A nanobody against a 5-formyltetrahydrofolate cyclo-ligase

The surface this nanobody covers, on a 5-formyltetrahydrofolate cyclo-ligase from Sporomusaceae, is built from loops and short strands flanked by helices, with exposed hydrophobic side chains among charged ones. All the structures and outcomes here come from computation, and none from measurement.

The target sequence: MEINKNAKMEMRKSILAVRRGLTREEVAAGSKRFAEHLCDWPVYKAAKNIMLYLAMPDEPHLEQVITHALAAGKTVCVPHMRETRGLMDAAIIADLNDLVVGQFNLLTPNPSTLKLLEPGELDLIVVPGVAYDKAGRRLGMGAGYYDRFLLKANKAELIGAAWAAQILATVPTDEHDRPVNYLLTEDGIFTCREGTM

The starting nanobody: EVQLVESGGGLVQPGGSLRLSCTASGMTSPIVQMGWYRQAPGNQRELAATINFRDIINYADSVKGRFTISRDKNTVYLQMNSLKPEDTAVYYCHLAVPLDDGGFEEYWGQGTQVTVSS

Folding the sequences together gives this model.
Amino acid sequence: MEINKNAKMEMRKSILAVRRGLTREEVAAGSKRFAEHLCDWPVYKAAKNIMLYLAMPDEPHLEQVITHALAAGKTVCVPHMRETRGLMDAAIIADLNDLVVGQFNLLTPNPSTLKLLEPGELDLIVVPGVAYDKAGRRLGMGAGYYDRFLLKANKAELIGAAWAAQILATVPTDEHDRPVNYLLTEDGIFTCREGTM
Amino acid sequence: EVQLVESGGGLVQPGGSLRLSCTASGMTSPIVQMGWYRQAPGNQRELAATINFRDIINYADSVKGRFTISRDKNTVYLQMNSLKPEDTAVYYCHLAVPLDDGGFEEYWGQGTQVTVSS
């Protein structure tokens, strides 16, 4: 049974307003701490095939992680949005320079040299979200990109990336939603647990 | 509500300079891109210059080397040097912000006239 759409929309609005209060400097400093925590994490170090999102202005930025993962010889994937809204692929990149500009000069995988990894081959996925709770329940942007994608990525460990202020006591979810296994904030990484509060 | 306040247009001789500014306010979403589009009489609106939040800049070929775009917080500036009669147009400030569903919302200023007298 699906969660009421209005309750999800109101929570998104409230949390995004808090997130949008961050300055560019706060986002940059927090993103550096994100990268330090993630790159020092044993699960990340052991992962061979990873998926990293391309951040919007007020999300934790992952360019430092992308650079580090490529230098470590990992297969790095970023989202490639299909023409059908809500569907995406894991696109392999060899270098940040493999990205081209799309709409509004946003970075996107180069469609002329696109190479995809099957979602089932991913070891670790860093998952963006509007809100998380400590049980790993996630509220996304509403188009269902990650919800659909994660159903196909059944091997990967999932780590939710969000600012500490985006971690709530409880997040409304559908029973079909897949929770993340870990949370990453500017304060560190912690393991999600059933019933953990 | 979103408001775009433009200034800096006017009449200038060929070879002259103007500086446009546009300040955005009232957004509830972060700015992805700001910039300037222009429309000469009888023509379609075309890109002049844009700058996004990663400081990726795009200029129309016709203005490269003469126009410089920059930003400071919610304000975008367009320095226009070596102006030519073909630069005569209404210049519209443009703003893009993300929507909750992965799409984007675009906003346009009312436009400021730039006239380069021949």

Residues are numbered sequentially along each chain, without an antibody numbering scheme. At the start, the binder's CDR1 lies against target R20, P57 and D58, its CDR2 runs from target M56 across to N105 and L107, and its CDR3 covers target F104 and reaches R85. Both chains have an F104, so the owner matters. Every edit is to the binder, and each round is made on, and compared with, the running best.

The first round is Q33->V/G103->E. In CDR1, Q33 rests on target F104 and hydrogen-bonds to N105, while G103 in CDR3 has no steady partner. The pair is predicted to improve binding, and the variant becomes the running best. V33 sits against target F104 and N105, and E103 makes a salt bridge with target R85. Binder T50 and I56 gain backbone hydrogen bonds to N105, while binder N52 loses its bond to the backbone of target F104. Either the resettling around N105 or the new charge pair could be responsible.

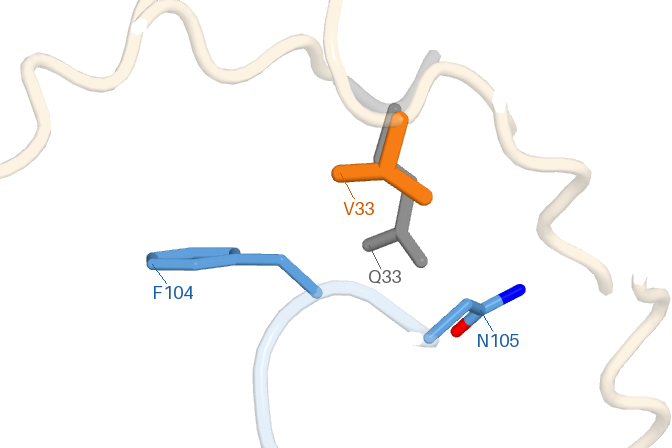
Q33->V beside target F104 and N105, with the old side chain gray, the new one orange and target residues blue. Throughout, dashed lines are the polar contacts of just the one model drawn; a bond that most other predictions lack is treated as absent in the text.

Next is T50->Q/N52->R, at two CDR2 residues that both hydrogen-bond to target N105. Introduce these and what you get is a large predicted decline in binding. The variant has no reliable docked position. Longer side chains may not fit where short polar ones meet the target closely, though the blame cannot be divided between them.

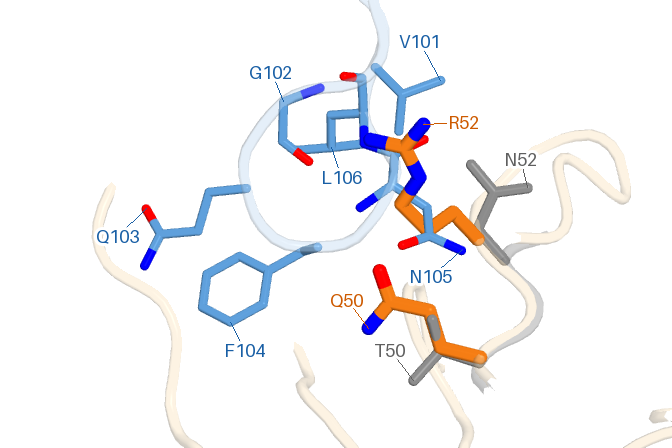
T50->Q/N52->R laid onto the earlier pose, along target V101 to L106.

In CDR3, D100 leans on target L16. The variant D100->R is predicted to be strongly affinity-lowering. The model cannot place it with confidence, so there are no new contacts to read. One possibility is that a long, positive side chain is unwelcome near a surface that already carries several arginines.

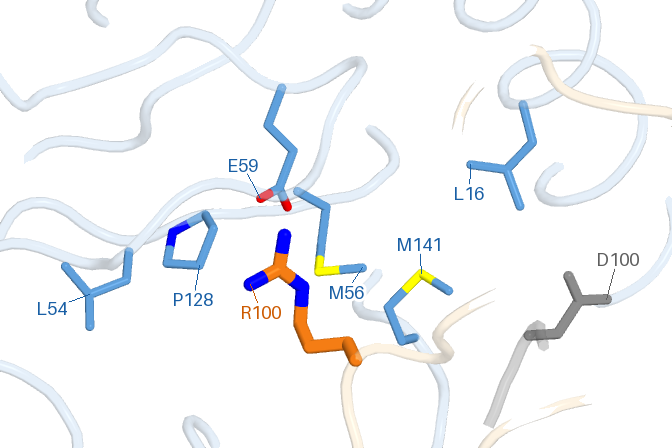
D100->R laid onto the earlier pose, near target L16, M56, E59 and M141.

Round four examines R54->Y, in CDR2, where the arginine forms a salt bridge with target E63 and a hydrogen bond to the backbone of A55. Predicted binding is greatly diminished. Tyrosine still hydrogen-bonds to both partners, but it cannot supply the charge, and neighbouring binder F53 loses touch with target H61. This suggests that E63 needs a positive partner more than just a hydrogen-bond donor.

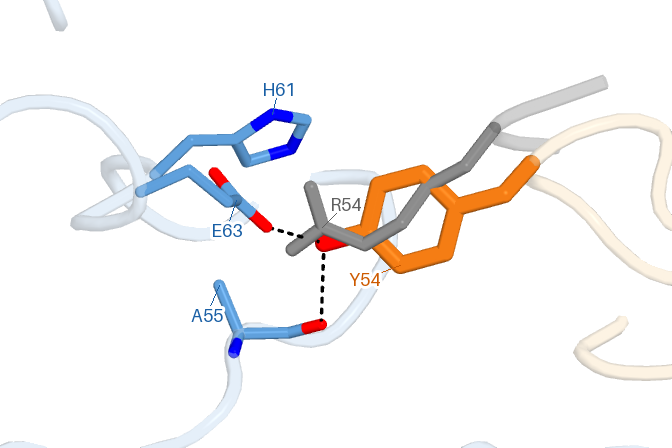
R54->Y with target A55, H61 and E63.

A96, near the base of CDR3, lies against the ring of target F104. The A96->W substitution sharply reduces predicted affinity, and no convincing complex emerges. Binder V33, H94 and E106 also gather around that ring, so there is probably no room for an indole in place of a methyl group.

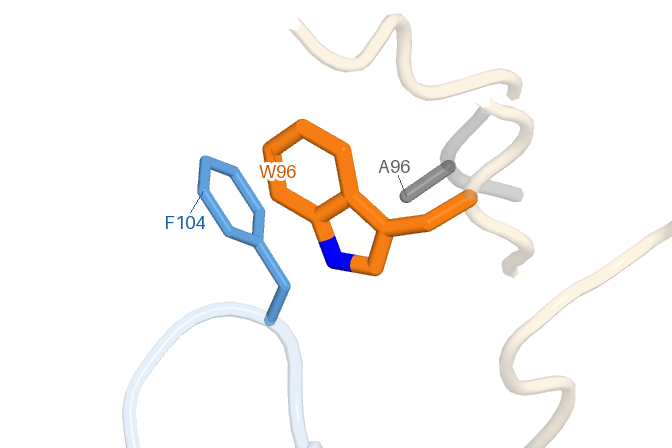
A96->W next to target F104.

N58, at the end of CDR2, only grazes target N105. What N58->K is predicted to do to binding is strengthen it, and the edit is carried forward. The lysine lies along N105 and hydrogen-bonds to the backbone of target G102. Its length is the likely advantage, since the aliphatic stem can lie on the surface while the amine reaches a carbonyl too distant for asparagine.

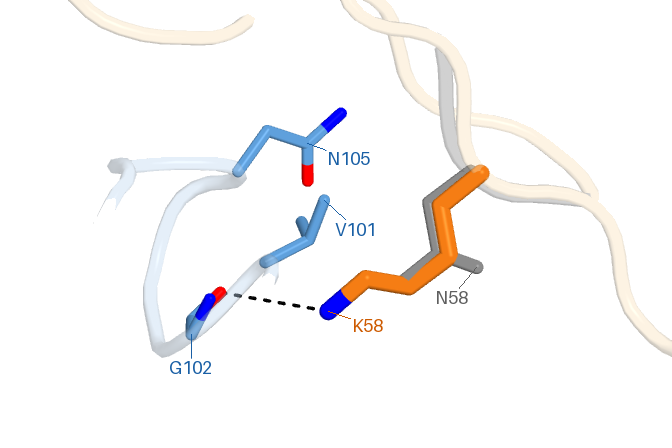
N58->K with target V101, G102 and N105.

Round seven is F53->Y/A96->E. F53 in CDR2 sits against target M56, P57 and H61, and A96 against target F104. Together the edits are expected to impair binding severely, and the binder finds no dependable pose. Both put polar groups into largely nonpolar contacts. The tryptophan result makes crowding at 96 a reasonable suspicion, but the tyrosine is not tested alone.

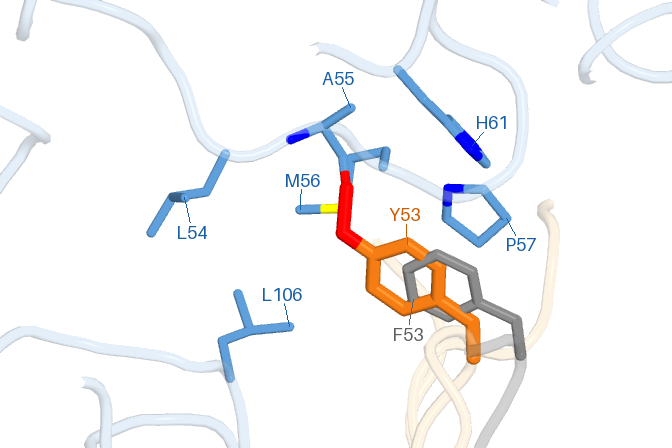
F53->Y among target A55, M56, P57, H61 and L106.

E103->D shortens the CDR3 acid that pairs with target R85. Make this edit and you get essentially no shift in predicted binding, so the glutamate stays. Aspartate keeps the salt bridge, which suggests that the flexible arginine can meet an acid of either length. Elsewhere, binder K58 loses its contacts with target G102 and N105 at no apparent net cost.

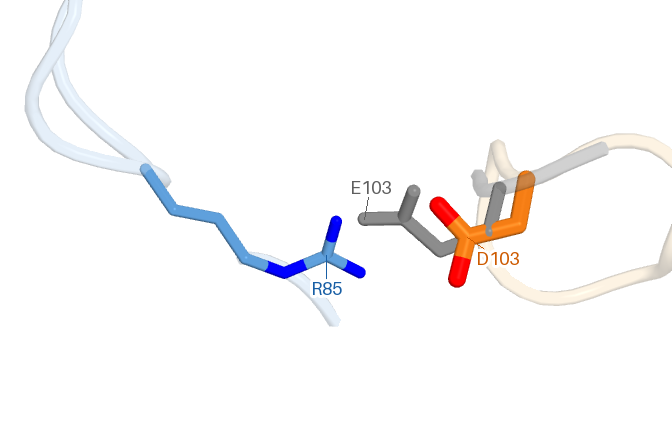
E103->D opposite target R85.

I56 in CDR2 fits against target V101 and L107 and makes a backbone hydrogen bond to N105. The variant I56->Y comes out as strongly affinity-lowering in the prediction. Tyrosine keeps these contacts, and although binder K58 lets go of the target, the same loss was tolerated in the previous round. The contacts therefore do not explain the drop. A flat ring with a hydroxyl may simply suit this aliphatic patch poorly.

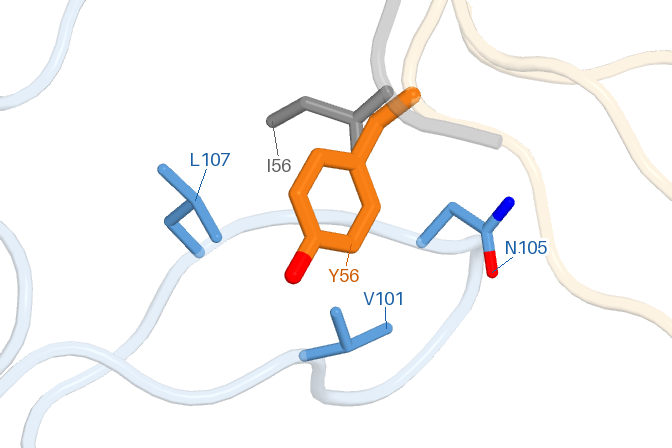
I56->Y with target V101, N105 and L107.

Round ten examines G102->F, at a CDR3 glycine that just brushes target R85 and M141. Predicted binding is enhanced, and this becomes the running best. The new ring settles among target P79, M81, M88, Y145 and Y146, a pocket of hydrophobic and aromatic side chains that glycine cannot fill. Binder D100 now meets target M141 and the backbone of A143, and binder D55 gains a salt bridge with target R24. Burying the ring is the likeliest source of the gain, perhaps helped by these adjustments.

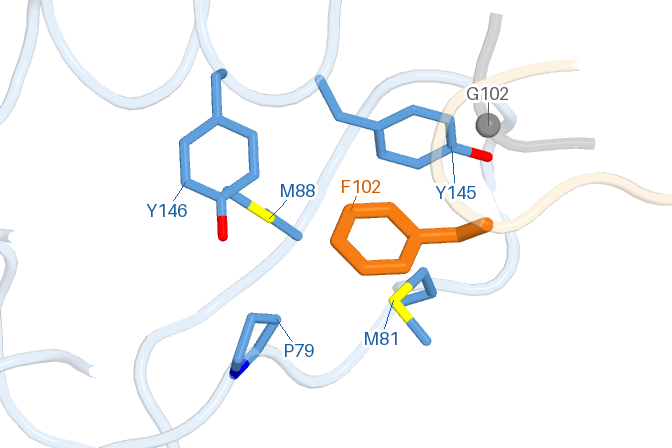
G102->F, with the old binder laid onto the new pose, among target P79, M81, M88, Y145 and Y146.

Round eleven tries I56->N, with the isoleucine now touching target V101, N105 and L107. The substitution greatly reduces predicted affinity. Asparagine keeps the backbone hydrogen bond to N105 but gives up the side-chain packing, and binder V33 and T50 lose their hold on N105 as well. Taken with the tyrosine, this suggests that the site wants a branched aliphatic group of about isoleucine's size.

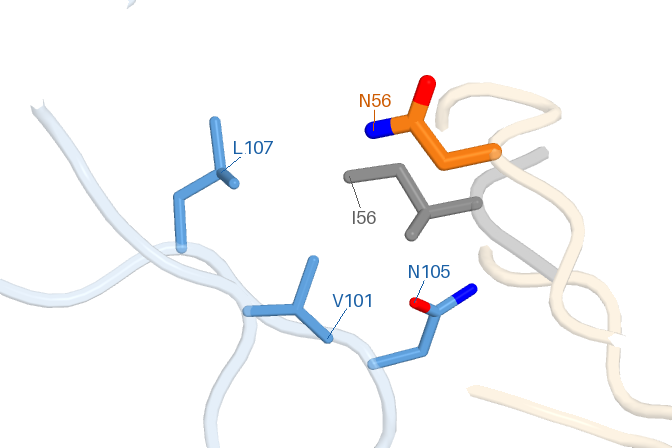
I56->N with target V101, N105 and L107.

D100 by now lies along target M141, G142 and A143, hydrogen-bonding to the backbone of G142 and A143. What D100->F does to predicted binding is leave it about as it is, and the aspartate is kept. Phenylalanine covers the same stretch without the hydrogen bonds, so added nonpolar contact may offset their loss. Tolerance of a ring points to charge more than bulk as the trouble with arginine, although that was tried before the loop gained F102.

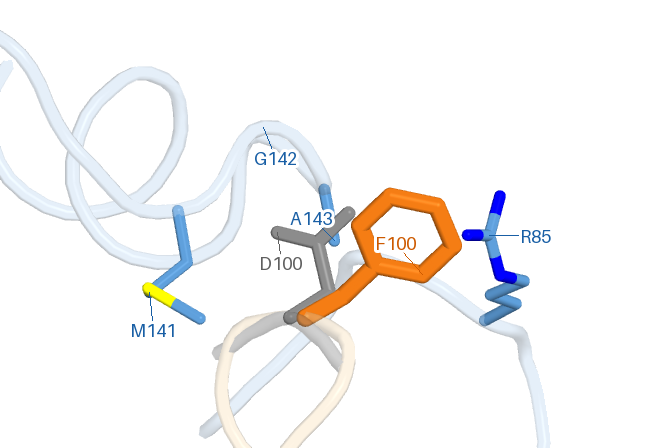
D100->F near target R85, M141, G142 and A143.

The binder's own F104, in CDR3, rests against target M56, F104 and L106. F104->Y makes no real difference to predicted binding, and is not adopted. Tyrosine keeps the same neighbours, so the ring presumably does the work while the hydroxyl neither helps nor obstructs.

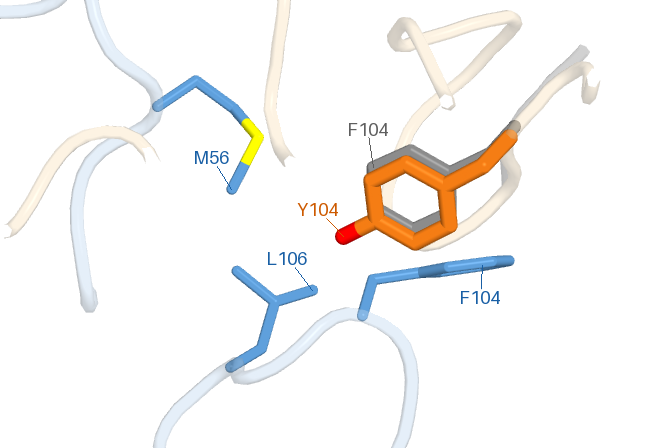
Binder F104->Y with target M56, F104 and L106.

V32 in CDR1 touches target P57 and L106. Introduce V32->K and the result is a steep decline in predicted binding. The model no longer settles on a trustworthy arrangement. A likely reason is that lysine brings extra length and a charge into a hydrophobic contact with nothing to compensate for them.

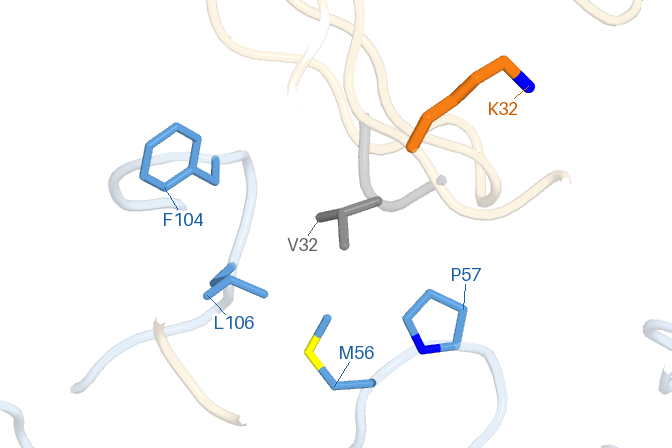
V32->K among target M56, P57, F104 and L106.

Round fifteen is V33->A/D100->F. V33 contacts target F104 and N105, and D100 lies on the target loop from M141 to A143. This variant is predicted to be strongly affinity-lowering. F100 touches target G142 and A143. Alanine still reaches target F104 but no longer N105, and binder T50 loses its hydrogen bonds to N105. Since D100->F alone was about neutral on the same design, the alanine is the likely cause, perhaps because valine's bulk helps keep N105 seated against CDR2.

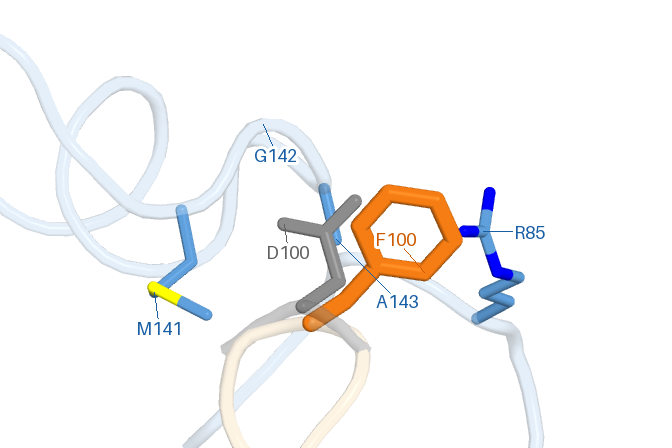
D100->F near target R85, M141, G142 and A143.

Round sixteen examines T28->I/L99->F. T28 in CDR1 makes only glancing contact with target L16 and R20, as does L99 in CDR3 with M141. Predicted binding is essentially unaffected, and the running best stands. I28 makes a backbone hydrogen bond to R20, and F99 still only skims M141. Neither larger side chain seems to find anything to bury itself against.

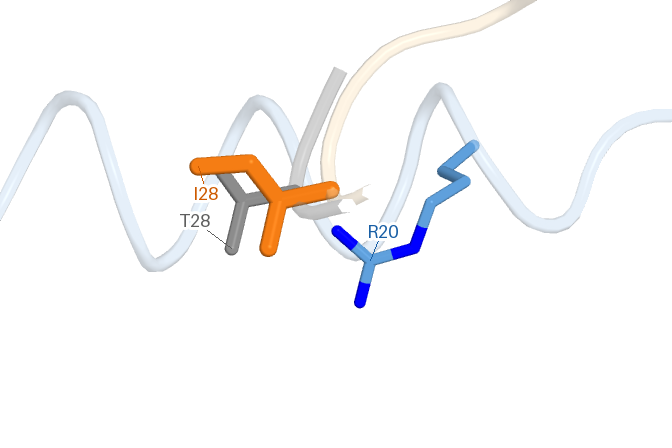
T28->I beside target R20.

The best design overall is the one from round ten, carrying Q33->V/N58->K/G102->F/G103->E. Its modelled interface is confident, and its predicted binding is far better than that of the start.

The final sequence: EVQLVESGGGLVQPGGSLRLSCTASGMTSPIVVMGWYRQAPGNQRELAATINFRDIIKYADSVKGRFTISRDKNTVYLQMNSLKPEDTAVYYCHLAVPLDDFEFEEYWGQGTQVTVSS

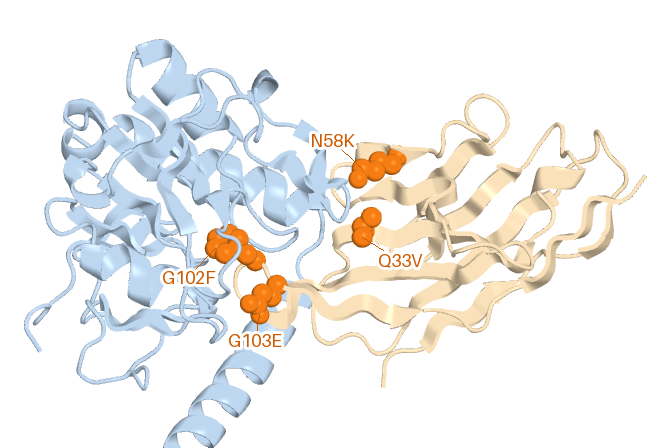
The whole final complex, with the target pale blue, the binder pale orange and the side chains that differ from the start as orange spheres.

The predictions favor a binder that closely fits the target stretch from V101 to L107. That means valine at binder 33 and a small residue at 96 against target F104, short polar side chains at 50 and 52 for target N105, isoleucine at 56 over target V101 and L107, and lysine at 58 to reach the backbone of target G102. The target's hydrophobic patch of M56, P57 and L106 is served by binder V32, F53 and an aromatic ring at 104, either phenylalanine or tyrosine. The pocket lined by target P79, M81, M88, Y145 and Y146 favors phenylalanine at binder 102.

Around these contacts, the predictions favor complementary charges, with arginine at binder 54 for target E63 and either acid at binder 103 for target R85. Binder 28 and 99 appear permissive, and 100 accepts aspartate or phenylalanine. The changes to avoid, on these predictions, are a positive charge at binder 32 or 100, bulk at 96, lengthening 50 and 52 together, shrinking 33 to alanine, losing the charge at 54, and exchanging the isoleucine at 56 for tyrosine or asparagine.